Tuning an antibody against an acyl-CoA thioesterase

The starting design is an antibody Fv that sits across strands and loops of an acyl-CoA thioesterase from Alteromonadaceae. Its heavy chain (HC) makes most of the contact, with the light chain (LC) alongside. Every structure and binding effect here comes from computation, not experiment.

The target sequence: MKRVALNYNIPFFDVDSYRVVWHGNYPKYLEMSRCALLNDIGCPYGVMEEHGFFFPIVDLQVKYVKPLVFEQKIIIESYLVEWKNRLKINYVIRDQQSGDICTKAKSTQFAVAMAERITQYEMPAFVVDAVNAWMKKDD

The starting design: VH: EVQLQQSGAELVRPGALVKLSCKASGFTSDDYTIHWVKQRPEQGLEWIGWITPASGVAIYDPRFRGKASITADTSSNTAYLQLSSLTSEDAAVYYCATVDYERSYTLAYWGQGTTLTVSA VL: DIQMTQSPSSLFASLGGKVTITCKASQDISNKVAWFQHKPGKGPRLLIHYASTLQPGIPSRFSGSGSGRDYSFSISNLEPEDIATYYCLQYYKGFTFGGGTKLEIK

Predicted structure:
């Protein structure tokens, strides 16, 4: 599956007194990469809202393989796993110098119809169509 | 099992350009990286850089910036090392290798190597 | 840049004997050192990672030790198949190989 990748330099604001990234900043890194992925697909959150849907995160798992530290240059990768019933995305954070995997993560989102406030059991057609069109660009 | 198959030996002229290939197989995920290593008879092994084929991100040792270009074709699971403006200093055996991100976290799997000869 | 100083550059040893190769890093590398066997016409073979951890399928006559900046690799009960060049590699920050040690057995 095609991955979207972002470069990021760990700033002082993200670390504790030992210059190690506080675990609460990791969802921020994942969201940055997720937004880039959805934008590349043609379904950024604004487009989802225009179609009358919210996509809340309902599950988030983070595995901390190696700590991230101040001034570390990282690569944040994301890719789709499922988009038929739920939007499932996997993430890998790597050290830029070595390619070492520092973090693995997973997120799950449901589609919620804004007007009815009802969780959809299937992803809306505009999402599925956008993903299918996006995958064809790689052929 | 993980296998890396490299292209055959190359004989090229000084100043020319060459593109070496490394076909990967046996991976269960797209998390793998491909690293390139140069080996000259008297110089031992030198790390050149790496690529994540799934994203196309390539990183280089500063000594090889401007000399080496690392690319990949995800559809064929093949990584490439391009060397430009060839000189006798570029004559070497070039290896591709990959990191085992589950156990050793180091260069655990290697290709057979490609010999590059540079002669007038 | 982390430098790896490997010694000696070459060794002669007898079958059944023991040899030891050392690598000194320019800074503390937190045991992020690997040892490789390299034979002509083949890719390097990973023997040991994390200073002392043996790869699956590697005979126990291969061993590694050390910490901080100073690391050692030993082969006991030398066999004819051990004729090779051996390299250390630091993988703490980027990748740096030692200069190599050519082992010959009589």
């Amino acid at each position: 599956m095609k991955r979207v990748a972002l470069n990021y330099n760990i700033p002082f604001f993200d670390v504790d007194s030992y210059r190690v990234v506080w675990h609460g900043n990791y969802p921020k890194y994942l969201e940055m990469s997720r937004c880039a992925l959805l934008n590349d697909i043609g379904c950024p959150y604004g487009v989802m809202e225009e179609h009358g849907f919210f996509f809340p995160i309902v599950d988030l798992q983070v595995k901390y393989v190696k700590p991230l530290v101040f001034e570390q240059k990282i690569i944040i990768e994301s890719y789709l796993v499922e988009w038929k019933n739920r939007l499932k995305i996997n993430y890998v954070i790597r050290d830029q110098q070595s390619g070492d995997i520092c973090t693995k993560a997973k997120s799950t989102q449901f589609a919620v119809a804004m007007a009815e406030r009802i969780t959809q059991y299937e992803m809306p057609a505009f999402v599925v169509d956008a993903v299918n069109a996006w995958m064809k660009k790689d052929d | 099992e993980v296998q890396l198959q490299q292209s055959g030996a190359e004989l090229v002229r000084p100043g020319a350009l060459v593109k070496l290939s490394c076909k990967a197989s046996g991976f269960t995920s797209d998390d793998y990286t491909i690293h390139w290593v140069k080996q000259r008879p008297e110089q031992g092994l030198e790390w050149i850089g790496w690529i994540t084929p799934a994203s196309g991100v390539a990183i280089y040792d500063p000594r090889f910036r401007g000399k080496a270009s690392i690319t990949a074709d995800t559809s064929s699971n093949t990584a490439y090392l391009q060397l430009s403006s060839l000189t006798s200093e570029d004559a070497a055996v070039y290896y591709c290798a990959t990191v085992d991100y589950e156990r050793s976290y180091t260069l655990a799997y290697w290709g057979q190597g490609t010999t590059l000869t540079v002669s007038a | 840049d982390i430098q790896m100083t490997q010694s000696p550059s070459s060794l002669f040893a007898s079958l059944g004997g023991k040899v030891t190769i050392t690598c000194k890093a320019s800074q503390d590398i937190s045991n992020k050192v690997a040892w490789f066997q390299h034979k002509p016409g083949k890719g390097p073979r990973l023997l040991i990672h994390y200073a002392s951890t043996l790869q699956p399928g590697i005979p126990s006559r291969f061993s590694g030790s050390g910490s901080g900046r100073d690391y050692s690799f030993s082969i006991s009960n030398l066999e004819p198949e051990d004729i090779a060049t051996y390299y250390c590699l630091q993988y703490y920050k980027g990748f740096t190989f030692g200069g190599g040690t050519k082992l010959e057995i009589k």

Numbering runs sequentially along each chain, without an antibody scheme. The first HC loop meets the target's N-terminus and a basic patch of R3, R94 and K104. The other HC loops reach the target's loop from Q96 to I101. Each step mutates the working design, meaning the best one so far.

HC D31 forms salt bridges with target R3 and K104, and its backbone hydrogen-bonds to R94. Would HC D31S be expected to raise or lower binding? Lower it, most likely. The variant cannot be placed reliably on the target, but a neutral serine presumably misses the attraction to that basic patch.

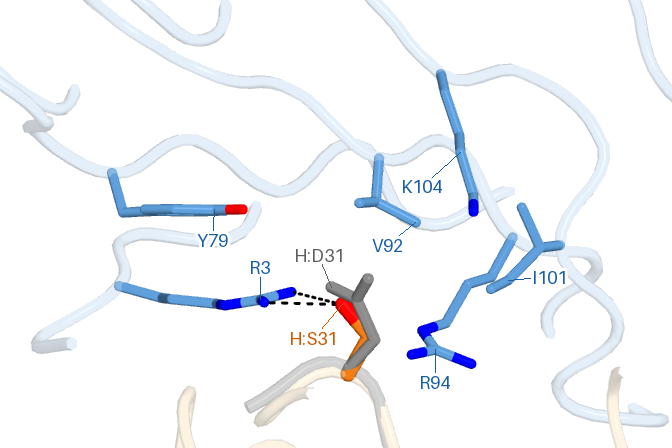
HC D31S near target R3, R94 and K104, with the old side chain gray, the new one orange and target residues blue. These views use one predicted model apiece and draw its polar contacts as dashes; the discussion ignores those that don't recur across predictions.

HC S55 only grazes target R3, A5 and E77. Does HC S55F improve predicted binding, or is it a liability? It's a liability. No dependable pose emerges, perhaps because a phenyl ring needs more room than this spot offers.

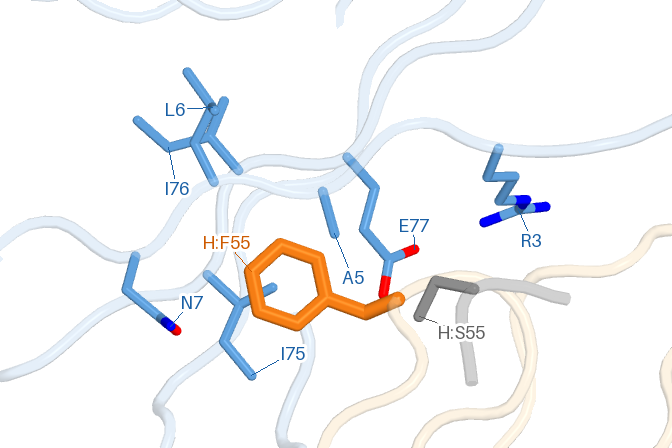
HC S55F laid onto the earlier design's pose, near target R3, A5 and E77.

Next door, HC A54 rests against target R3. Does HC A54I/S55M weaken the modelled interaction? Yes, it does, and the binding geometry becomes uncertain. Both side chains grow, so crowding is plausible, though neither can be blamed alone.

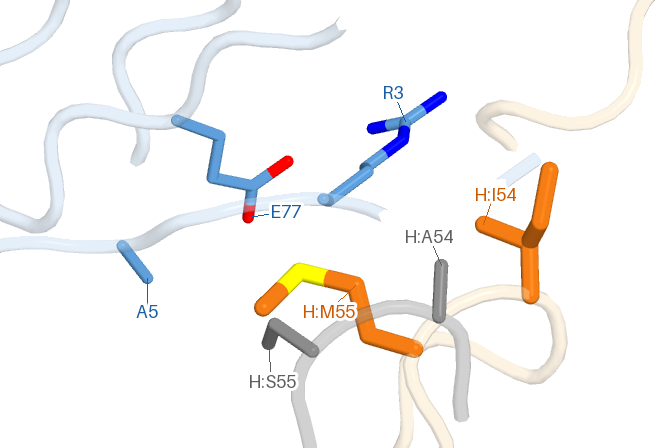
HC A54I/S55M beside target R3, A5 and E77.

HC Y105, in the third loop, lies against target V65. Is HC Y105G favourable or unfavourable for binding? Favourable, by prediction, and it enters the working design. The glycine merely brushes target D100, so contacts don't explain the gain. Removing the ring may let the loop settle more comfortably.

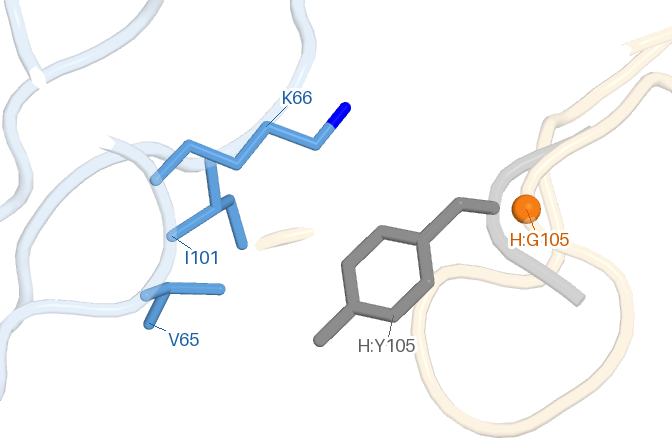
HC Y105G with target V65, K66 and I101.

HC D30 hydrogen-bonds to the backbone of target M1. Should we expect HC D30T to raise or lower binding? Lower it, and by a lot. With no trustworthy pose, the reason is an inference: a branched, neutral threonine may be a poor substitute for a carboxylate at the target's N-terminus.

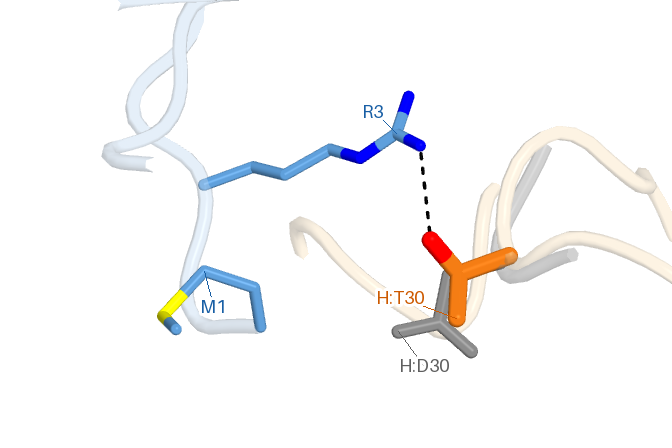
HC D30T next to target M1 and R3.

HC V99 has no lasting contact with the target. Is HC V99R an improvement or a liability? It improves predicted binding and is carried forward. The arginine forms a salt bridge with target D100 and hydrogen-bonds to the backbone of S98. Elsewhere, HC Y101 gains a hydrogen bond to target R94, while HC W50 lets go of target Q96 and Q97. Reaching the acidic D100 with a long, positive side chain probably outweighs those losses.

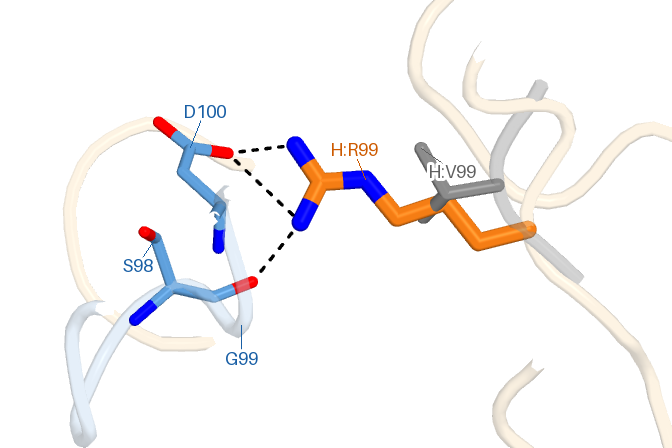
HC V99R with target S98, G99 and D100.

HC D31 keeps its links to the basic patch and now also leans on target I101. Does HC D31W weaken the computed interaction? Yes, severely, and the variant finds no convincing pose. Tryptophan removes the charge, as serine did, and its bulk may add to the cost.

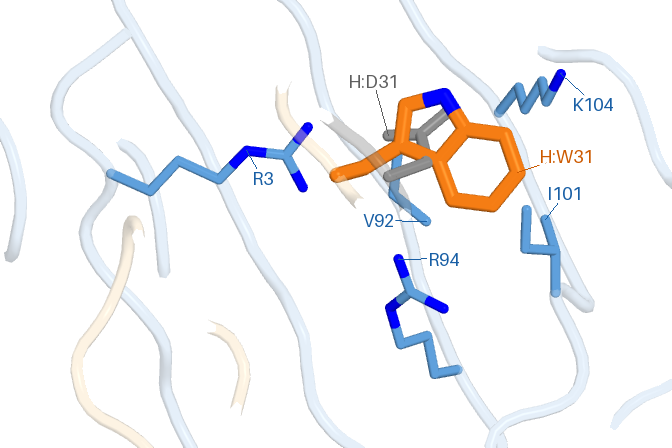
HC D31W among target R3, R94, I101 and K104.

HC I59 sits against target Q96. Is HC I59L favourable or unfavourable? The prediction is unfavourable. Leucine touches both Q96 and Q97 on the target, so lost contact is not the explanation. Isoleucine's branching may simply fit better here.

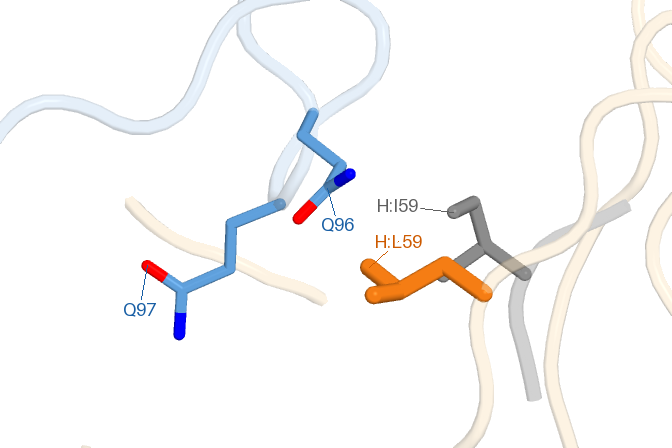
HC I59L beside target Q96 and Q97.

LC G94 shares a backbone hydrogen bond with target Q97, while HC D31 pairs with target R3 and K104. Would HC D31M with LC G94S raise or lower expected binding? Lower it sharply, leaving the pose unresolved. Losing the aspartate fits the earlier results, but the LC mutation's share is unknown.

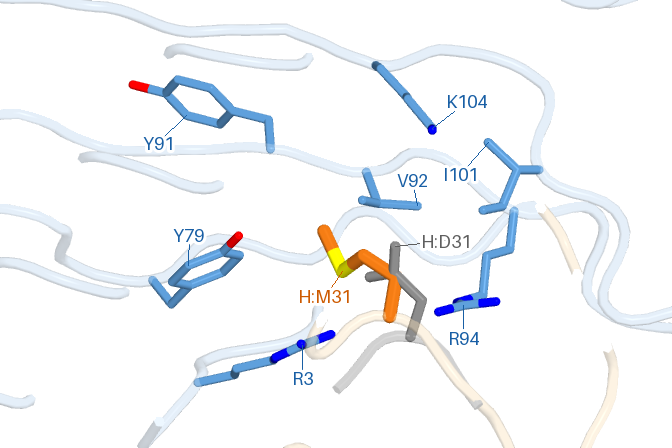
HC D31M near target R3, R94 and K104.

LC F95 contacts target S98, and HC S55 still skims target R3, A5 and E77. Does HC S55T with LC F95L improve binding, or is the pair a liability? It's a large predicted liability. There is no reliable structure to show why such modest changes cost so much, or which matters more.

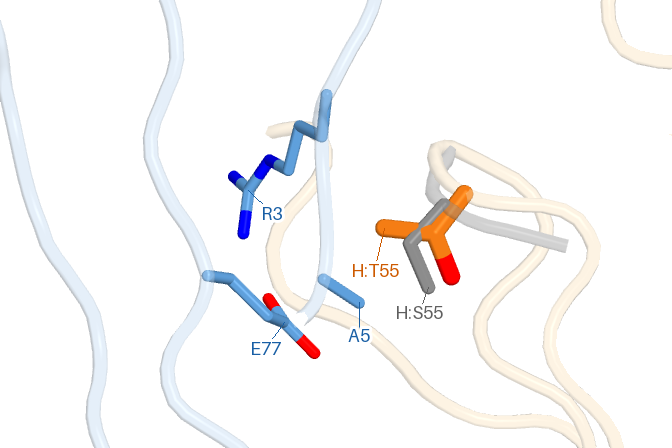
HC S55T with target R3, A5 and E77.

HC T52 rests on target R94, and HC A54 meets target R3 through both packing and a backbone hydrogen bond. Does HC T52L/A54G weaken the interaction? No, the modelled interaction tightens, and both mutations join the working design.

The leucine spreads across target I75, E77 and R94, and the glycine keeps the backbone bond. HC S55 now presses against target E77 and hydrogen-bonds to it, and HC D30 gains a backbone hydrogen bond to target R3. In exchange, HC D31 loses touch with target I101, and HC Y101 loses its bond to target R94. A larger hydrophobic side chain together with a trimmed neighbour may seat the loop more closely, though neither mutation is tested alone.

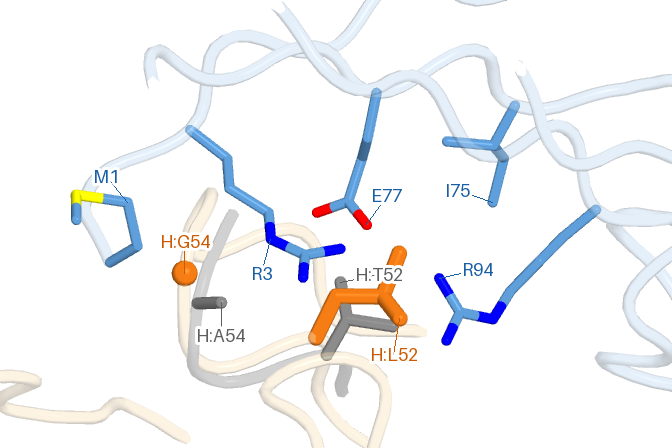
HC T52L/A54G with target R3, I75, E77 and R94.

HC V57 lightly touches target A5 and I75. LC K32 forms a salt bridge with target D100 but also lies near the positive K66. Is HC V57Y with LC K32H favourable or unfavourable? Neither; the prediction looks neutral, and the working design stays as it is. The tyrosine covers target A5, N7 and I75 and hydrogen-bonds to N7 and Q96, and HC Y101 regains its bond to target R94. The histidine makes no stable contact, so gains and losses may cancel.

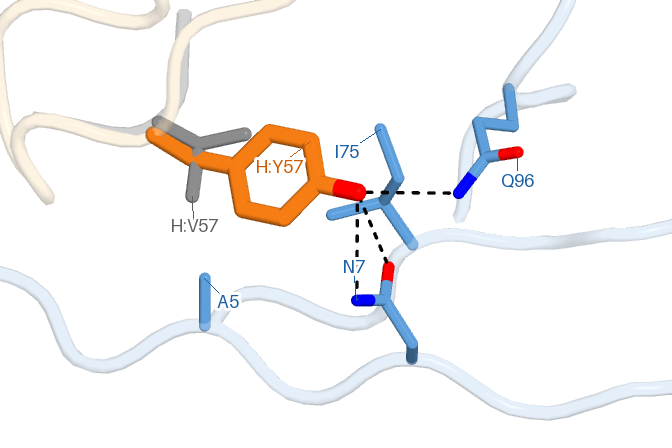
HC V57Y beside target A5, N7, I75 and Q96.

HC S55 sits against target R3 and E77, hydrogen-bonding to the latter. HC Y101 lies along target G99, D100 and I101 and bonds to the G99 backbone. Would HC S55R/Y101R be expected to raise or lower binding? Lower it substantially. No clear pose results. Extra positive charge near the basic patch, or crowding at HC position 55, could be responsible.

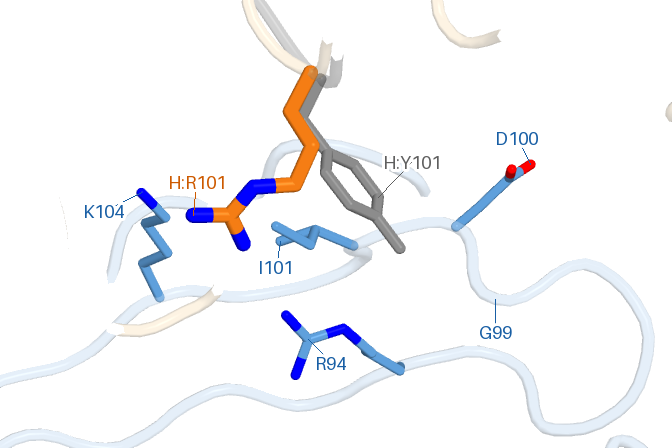
HC Y101R laid onto the earlier design's pose, near target R94, D100 and K104.

LC F95 now makes only glancing contact with target S98. Does LC F95A help predicted binding, or is it a liability? It's a liability. Alanine has no steady hold on the target, but so faint a lost contact hardly explains the result. The ring may also support the neighbouring antibody loops.

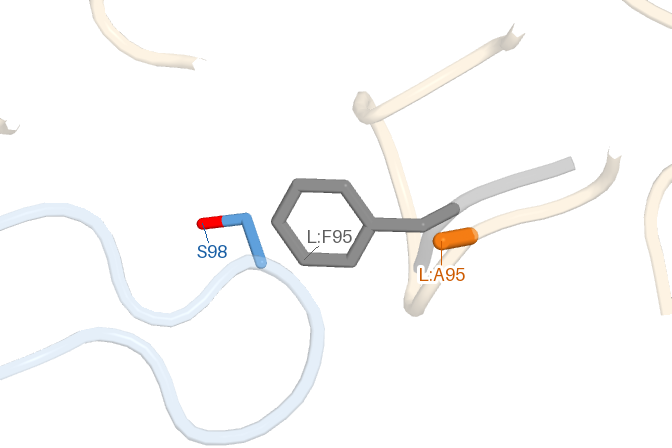
LC F95A next to target S98.

HC R103 makes no persistent contact with the target. Does HC R103D weaken the interaction? No, it is predicted to tighten, and the mutation is kept. The aspartate settles against target I101 and HC W50 gains contact with target I75, while HC Y101 releases target G99 and I101. Reversing the charge may suit the target's nearby basic residues, although no new salt bridge appears.

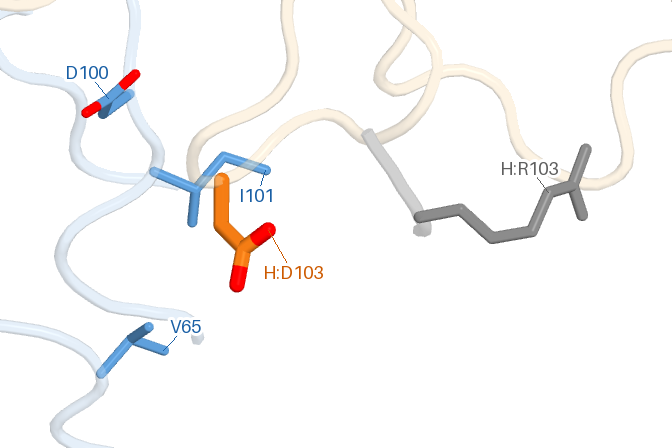
HC R103D with the old binder laid onto the new pose, near target V65, D100 and I101.

The best design overall carries HC T52L/A54G/V99R/R103D/Y105G and an unchanged LC. It is predicted to bind far better than the start, with a confidently modelled interface.

The final design: VH: EVQLQQSGAELVRPGALVKLSCKASGFTSDDYTIHWVKQRPEQGLEWIGWILPGSGVAIYDPRFRGKASITADTSSNTAYLQLSSLTSEDAAVYYCATRDYEDSGTLAYWGQGTTLTVSA VL: DIQMTQSPSSLFASLGGKVTITCKASQDISNKVAWFQHKPGKGPRLLIHYASTLQPGIPSRFSGSGSGRDYSFSISNLEPEDIATYYCLQYYKGFTFGGGTKLEIK

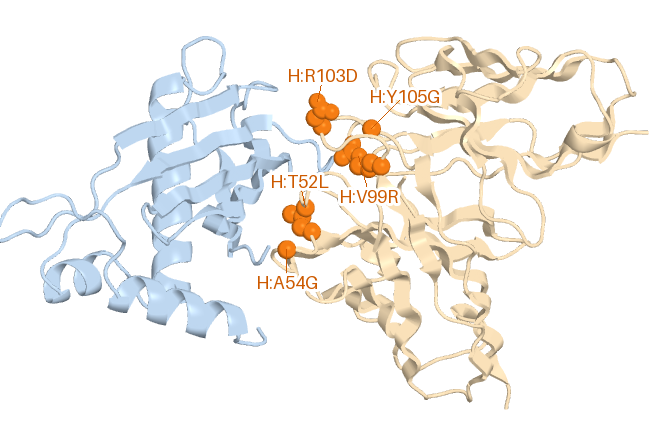
The whole final complex, with the target pale blue, the binder pale orange and side chains that differ from the start as orange spheres.

Against this target, the predictions favour matching charge locally. Aspartates at HC 30 and 31 engage the target's N-terminus and basic patch, while an arginine at HC 99 pairs with target D100, as does LC K32. In the second HC loop, W50 and L52 cover the surface around target I75, with a small G54 and S55 beside target R3 and E77. Isoleucine is preferred to leucine at HC 59. The third HC loop does better with aspartate at 103 and glycine at 105, and LC G94 and F95 meet target Q97 and S98.

The predictions argue against removing either first-loop aspartate, putting bulk at HC 55 or trimming away the LC F95 ring. Added positive charge near the basic patch is also suspect, though that evidence is less direct. Extra contacts alone do not guarantee better predicted binding.